How does a binder hold a patch of exposed strands where greasy side chains lie beside charged ones? It has to cover the nonpolar surface without burying a charge that has no partner. That is the problem this DUF3850 domain-containing protein from Providencia poses for a nanobody. Nothing here has been made or tested; all structures and binding effects are predictions.

Target: MAKHLLKIKPEYFEKILRKEKRAEFRHNDRNFLCTDILILQEIKLTCGSRQGGEYTGREITCVITDVTKVNDVYAELAHLPEFVMLSFLVVERRL

Starting nanobody: EVQLVESGGGLVQTGDSLRLSCAASGSTSIILLMAWFRQAPGKQRELVARVDRDGDTDYADFAKVRFTISRDTAKQTVYLQMSSLRPEDTAVYYCAVFNDSGFYWGQGTQVTVSS

Here is the predicted structure of the unmutated complex.
Amino acid sequence: MAKHLLKIKPEYFEKILRKEKRAEFRHNDRNFLCTDILILQEIKLTCGSRQGGEYTGREITCVITDVTKVNDVYAELAHLPEFVMLSFLVVERRL
Amino acid sequence: EVQLVESGGGLVQTGDSLRLSCAASGSTSIILLMAWFRQAPGKQRELVARVDRDGDTDYADFAKVRFTISRDTAKQTVYLQMSSLRPEDTAVYYCAVFNDSGFYWGQGTQVTVSS
Repeated sequence: MAKHLLKIKPEYFEKILRKEKRAEFRHNDRNFLCTDILILQEIKLTCGSRQGGEYTGREITCVITDVTKVNDVYAELAHLPEFVMLSFLVVERRL
Repeated sequence: EVQLVESGGGLVQTGDSLRLSCAASGSTSIILLMAWFRQAPGKQRELVARVDRDGDTDYADFAKVRFTISRDTAKQTVYLQMSSLRPEDTAVYYCAVFNDSGFYWGQGTQVTVSS
């Protein structure tokens, strides 16, 4: 069971809180597995900031319940960087 | 290490109610999430409802109106109250629990709704 810290913009953070969003679309840049933990850290971009948002201090902790690799569904996209859809359940909120 | 015991399934008629129970034991850490999933023959397992340690709930769209998840923290038990049951609710219902050590599944309890 691994923990993955991921940045998330306020708009999508709120959609998870409102139970409108139940999955994350991410580069498959690490080994995401079912039962791994996502810690979604809210980052607000500031005007004029090239690199950086500020962490707001809010976090949502999720457990991954399914990993769908885009290339397994759409093989014609294999020439692109691999993306995954991470289905998850929210387990904690720090607001 | 966590053991899950589901109960409450059975054969019922359309329009009936059932209450499923799942007792968790053997967890050495706080249970962060309890959930119900279901799997009908030939279909993928799907979430029915989940409840976290703060009591916050979420439901699949098909379950929002007819099903209620609840948790008794003192007994480490999760319940699924199902009402207005329909034949399409026929499935094996699985209890699931998440703590710091992992995600644990029950053996499942069969719910069969006849027309």

Numbering runs sequentially along each chain, not by an antibody scheme. Mutations are always in the binder, and the starting nanobody is the initial best design so far.

Q: In CDR2, D58 rests against target K19 and pairs with target R22, while G102 in CDR3 grazes target M1. Is D58Y+G102Y a poorer binder than the starting design?

A: Yes, it is predicted to be far poorer, with no reliable placement on the target. Tyrosine cannot replace the salt bridge, and either new ring might crowd the interface.

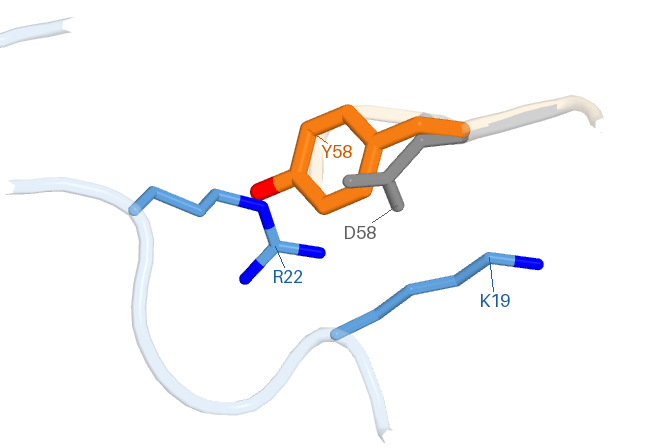
D58Y overlaid on the earlier pose near target K19 and R22, with the old side chain gray, the new one orange and target residues blue. Here and below, any dashes link polar atoms that lie close in one sampled model; the description keeps to bonds found in a majority of the models.

Q: L33 in CDR1 covers target L89 and V91, D56 pairs with target K19 and R93, and T57's backbone hydrogen-bonds to that lysine. Does L33G+D56S+T57A improve or worsen binding?

A: It greatly worsens predicted binding, and the pose becomes uncertain. Removing nonpolar cover and an acid together probably costs too much.

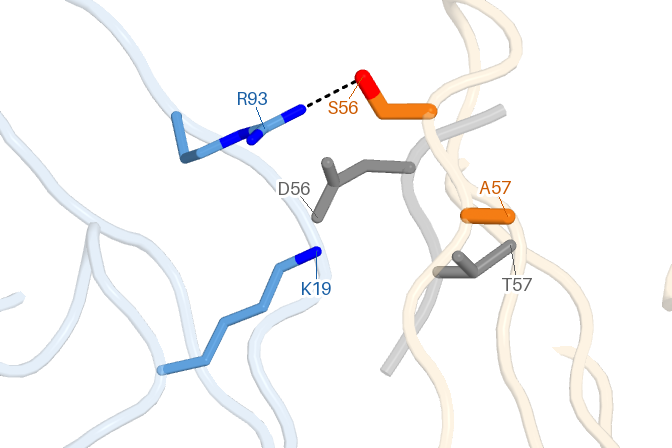
D56S+T57A near target K19 and R93.

Q: R53 has no steady partner, whereas F98 in CDR3 lies against target M1, I37, V63 and V91. What happens to binding with R53D+F98W?

A: It likely falls sharply. No dependable complex emerges. Tryptophan may be too large for this patch, though the charge reversal could also matter.

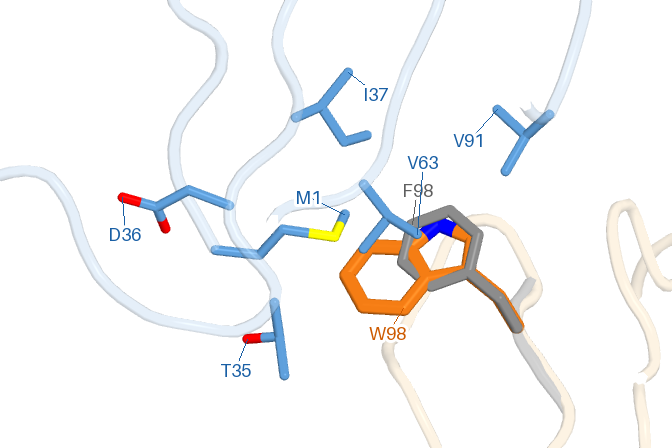
F98W overlaid on the earlier pose, with target M1, I37, V63 and V91.

Q: R50 hydrogen-bonds to the backbone of target V90, Y59 brushes target R22, and F103 covers target T35 and V63. Could you help me understand how R50K+Y59R+F103D affects recognition?

A: Predicted recognition suffers badly, leaving no trustworthy pose. Plausibly, aspartate suits the nonpolar surface poorly, and the new arginine repels target R22.

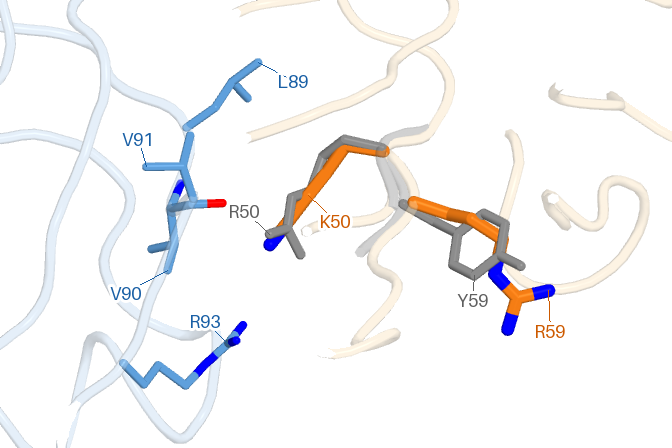
R50K+Y59R overlaid on the earlier pose, with target L89, V90, V91 and R93.

Q: I31 makes no lasting contact, T57 bonds through its backbone to target K19, and D100 skims target M1. Would switching to I31A+T57I+D100P improve our hit?

A: No, it is a predicted setback, and its position on the target is unclear. Isoleucine can still make a backbone bond, so the contacts offer little explanation.

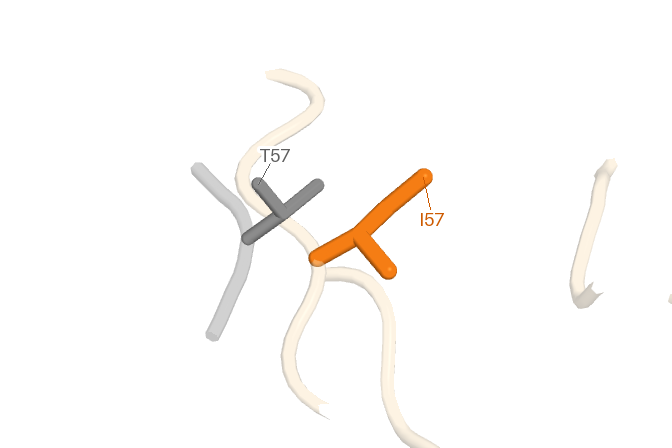
T57I, with no target residue close enough to draw.

Q: T28 has no regular partner, T57 makes that backbone bond, and F98 occupies the target patch around I37 and V91. Is T28G+T57I+F98Y a poorer binder than the best design so far?

A: Yes, it is modelled as poorer and lacks a settled pose. Tyrosine's hydroxyl may be unwelcome among nonpolar groups, but the other mutations cloud the comparison.

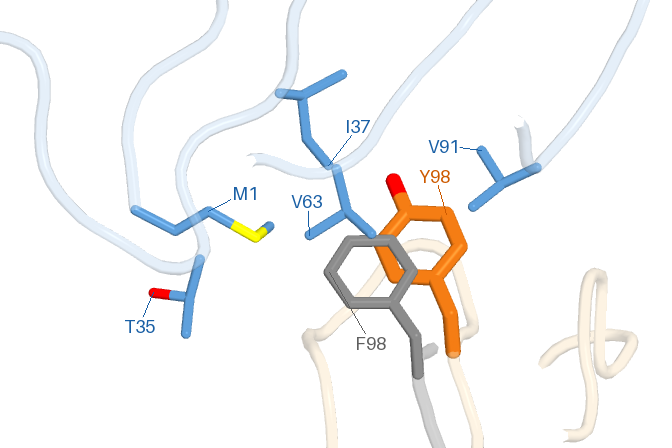
F98Y with target M1, I37, V63 and V91.

Q: F98 and F103 both touch target V63, with F103 also reaching target T35. Can you tell me whether F98M+F103Y improves or worsens binding?

A: It is expected to worsen it considerably, and no convincing pose appears. A flexible methionine and an added hydroxyl may fit this shared surface less well.

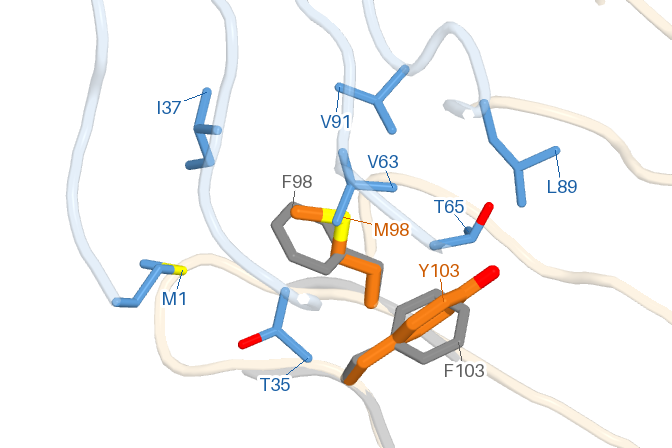
F98M+F103Y overlaid on the earlier pose, with target T35, I37, V63 and V91.

Q: D58 pairs with target R22, and F98 covers the patch around target I37. What happens to binding in D58N+F98M?

A: It likely drops steeply, with the placement again unresolved. Asparagine keeps aspartate's size without its charge, which points to the salt bridge, but F98M could equally be responsible.

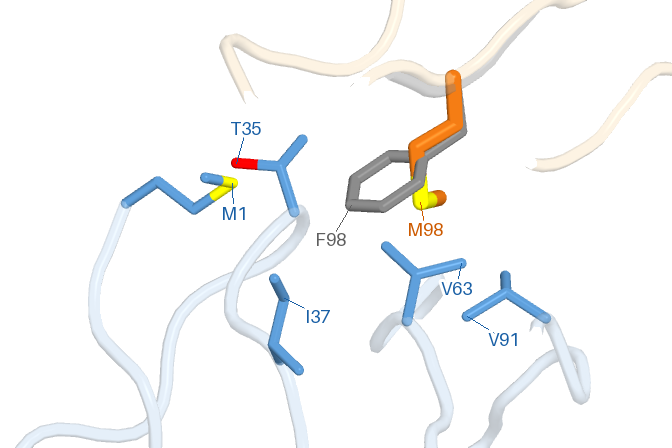
F98M overlaid on the earlier pose, with target M1, I37, V63 and V91.

Q: R50 bonds to the target's V90 backbone, D56 pairs with its K19 and R93, and F98 covers its I37 patch. How does R50I+D56Q+F98V affect recognition?

A: Recognition suffers in the prediction, which gives no firm pose. Valine may be too short to reach the patch, though the polar contacts change too.

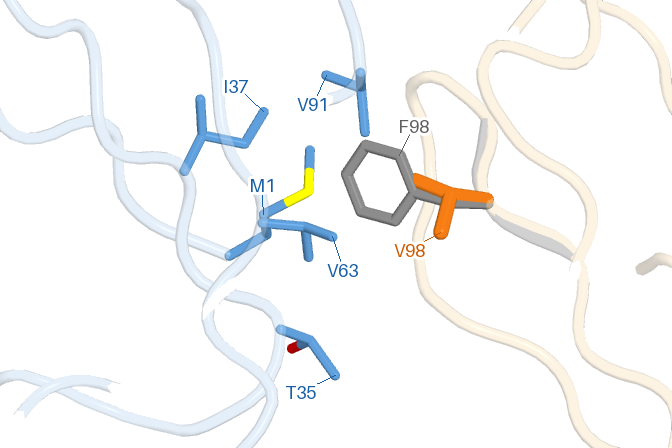
F98V with target M1, I37, V63 and V91.

Q: T57's backbone meets target K19, and F103 lies over target T35 and V63. Would T57I+F103L improve on the best design so far?

A: No, it is a computed step back, without a credible pose. Leucine may cover less than the flat ring does, but T57I is also a suspect, appearing only in candidates that lose ground.

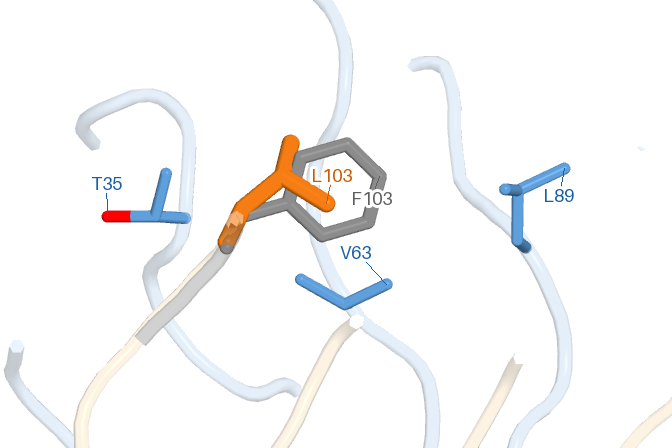
F103L with target T35, V63 and L89.

Q: R50 holds the backbone of target V90, and F98 touches target M1, I37, V63 and V91. Is R50G+F98L a poorer binder than the best design so far?

A: No, it is predicted to be far better, and both mutations are carried forward. G50 only grazes target L89, while L98 rests on target I37 and V91. Binder L47 gains target T65, D58 trades its packing against target K19 for L89, and F37 leaves L89. Removing the bulky arginine may let the surfaces settle together, with leucine fitting the adjusted patch. Neither mutation is tried alone, so they share the credit.

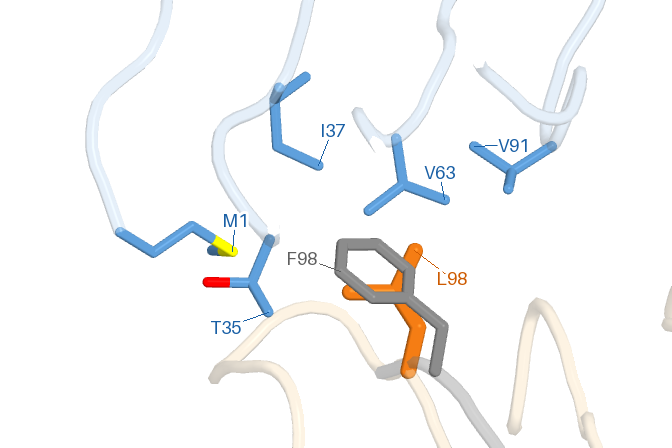
F98L with target M1, I37, V63 and V91.

Q: In this new best design, L32 leans on target E92, and D58 pairs with target R22 while touching L89. Does L32Y+D58E improve or worsen binding?

A: It markedly worsens computed binding. Y32 hardly reaches target E92, while E58 keeps both partners. The weakened CDR1 contact or glutamate's extra length could be the cause; keeping the salt bridge is not enough.

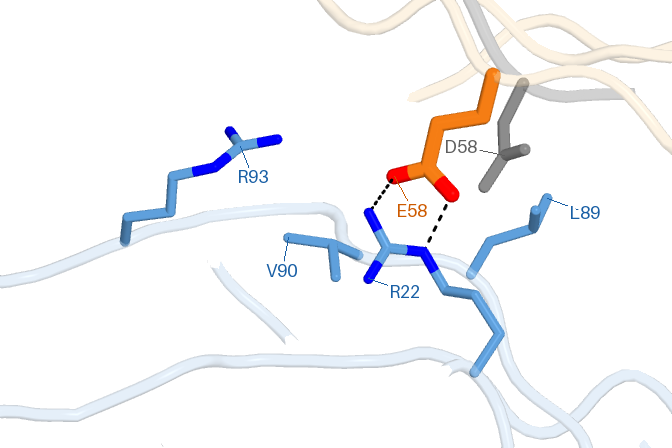
D58E with target R22 and L89.

Q: L33 sits against target L89 and V91, and G102 just reaches target M1. What happens to binding with L33F+G102V?

A: It likely goes down a long way. Both positions keep their contacts, binder F103 gains target M1, and binder K64 moves away from the like charge of target R22. Binder F37 loses target T65, perhaps because added bulk nudges the framework away, but the contacts hardly explain so large a drop.

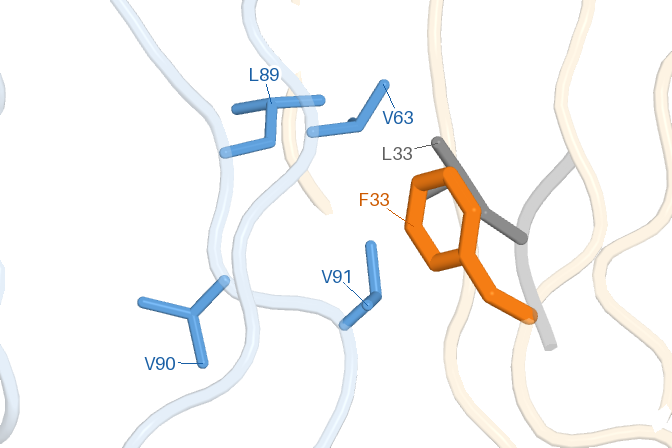
L33F with target V63, L89, V90 and V91.

Q: L32 touches target E92, and L33 covers target L89 and V91. Could you help me understand the effect of L32A+L33G on recognition?

A: Modelled recognition suffers severely, and the nanobody finds no definite position. Trimming both leucines probably strips away CDR1's nonpolar contact surface.

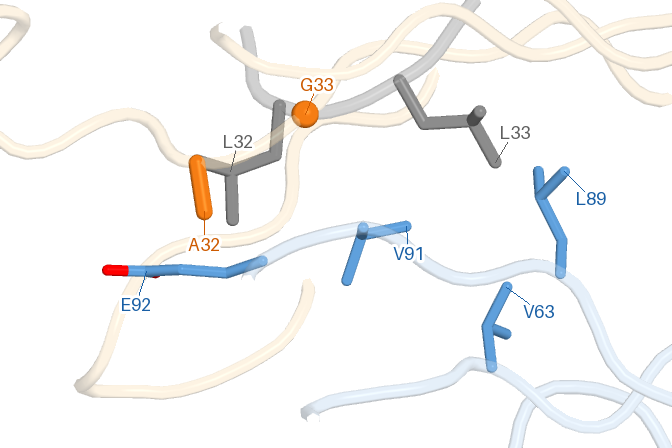
L32A+L33G with target L89, V91 and E92.

Q: L33 spans target L89 and V91, while D58 meets target R22 and L89. Would swapping in L33P+D58E improve our hit?

A: No, it is a large predicted setback. The pose shifts, with P33 keeping only target V91 and E58 only target L89. Binder L32, F37 and D56 lose target E92, T65 and R93, respectively. Proline may distort CDR1, although D58E could contribute.

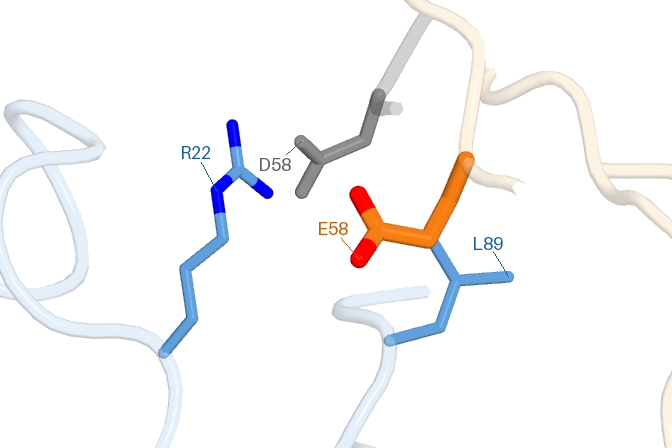
D58E with target R22 and L89.

Q: D52 pairs with target R93, D56 pairs with target K19 and R93, and S101 brushes target M1. Is D52E+D56Q+S101I a poorer binder than the best design so far?

A: No, it is expected to bind better, and all three mutations are kept. E52 pairs with both target K19 and R93, Q56 lies against K19, and I101 still only skims target M1. The longer glutamate seems to take over D56's role, perhaps with less crowding of negative charge. That could explain why D56Q is tolerated here, though no mutation is isolated.

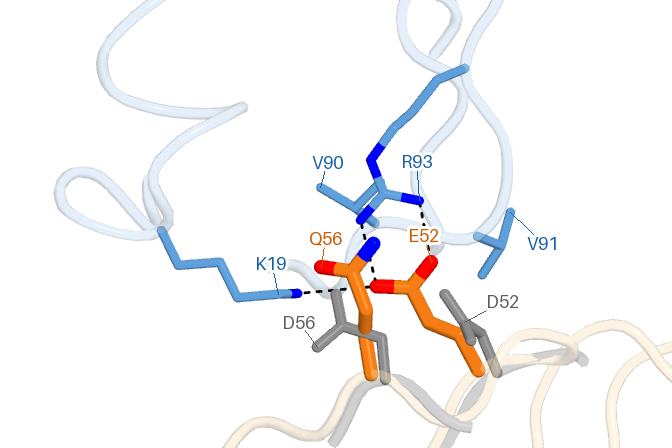
D52E+D56Q with target K19 and R93.

Q: Q56 rests on target K19, D58 now pairs with target K19 and R22 and touches L89, and F103 covers target T35 and V63. Does Q56N+D58G+F103R improve or worsen binding?

A: It worsens predicted binding greatly, and no secure pose remains. Glycine removes the salt bridges, and arginine brings a charge to a largely nonpolar spot; either may be costly.

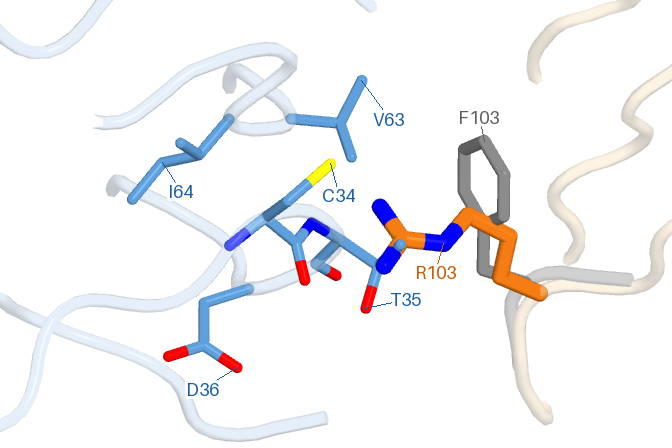
F103R overlaid on the earlier pose, with target T35, D36 and V63.

The best design overall carries R50G+D52E+D56Q+F98L+S101I. It has a confidently modelled interface and is predicted to bind far better than the start.

Final nanobody: EVQLVESGGGLVQTGDSLRLSCAASGSTSIILLMAWFRQAPGKQRELVAGVERDGQTDYADFAKVRFTISRDTAKQTVYLQMSSLRPEDTAVYYCAVLNDIGFYWGQGTQVTVSS

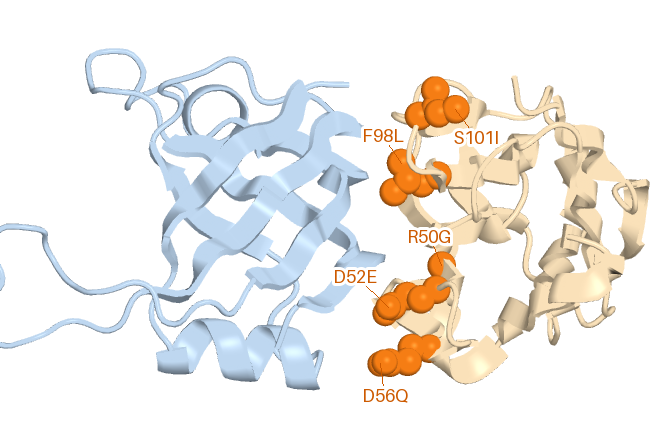
The final complex, with the target pale blue, the binder pale orange and side chains that differ from the start as orange spheres.

For this target, the predictions favor nonpolar cover on the strands: binder L33 on target L89 and V91, L98 on target I37 and V91, and F103 on target T35 and V63. Binder L32 adds contact with target E92, while framework F37 and L47 meet target T65 and W105 meets target T35. Glycine at binder position 50, paired with L98, appears to leave useful room.

For the target's basic residues, they favor acids of suitable length: binder E52 for K19 and R93, and D58 for K19 and R22, with neutral Q56 alongside.

They argue against shrinking or enlarging L33, replacing D58 or F103, changing T57, or putting a larger ring at binder position 98. Every candidate combines mutations, so these cautions are inferences about individual positions.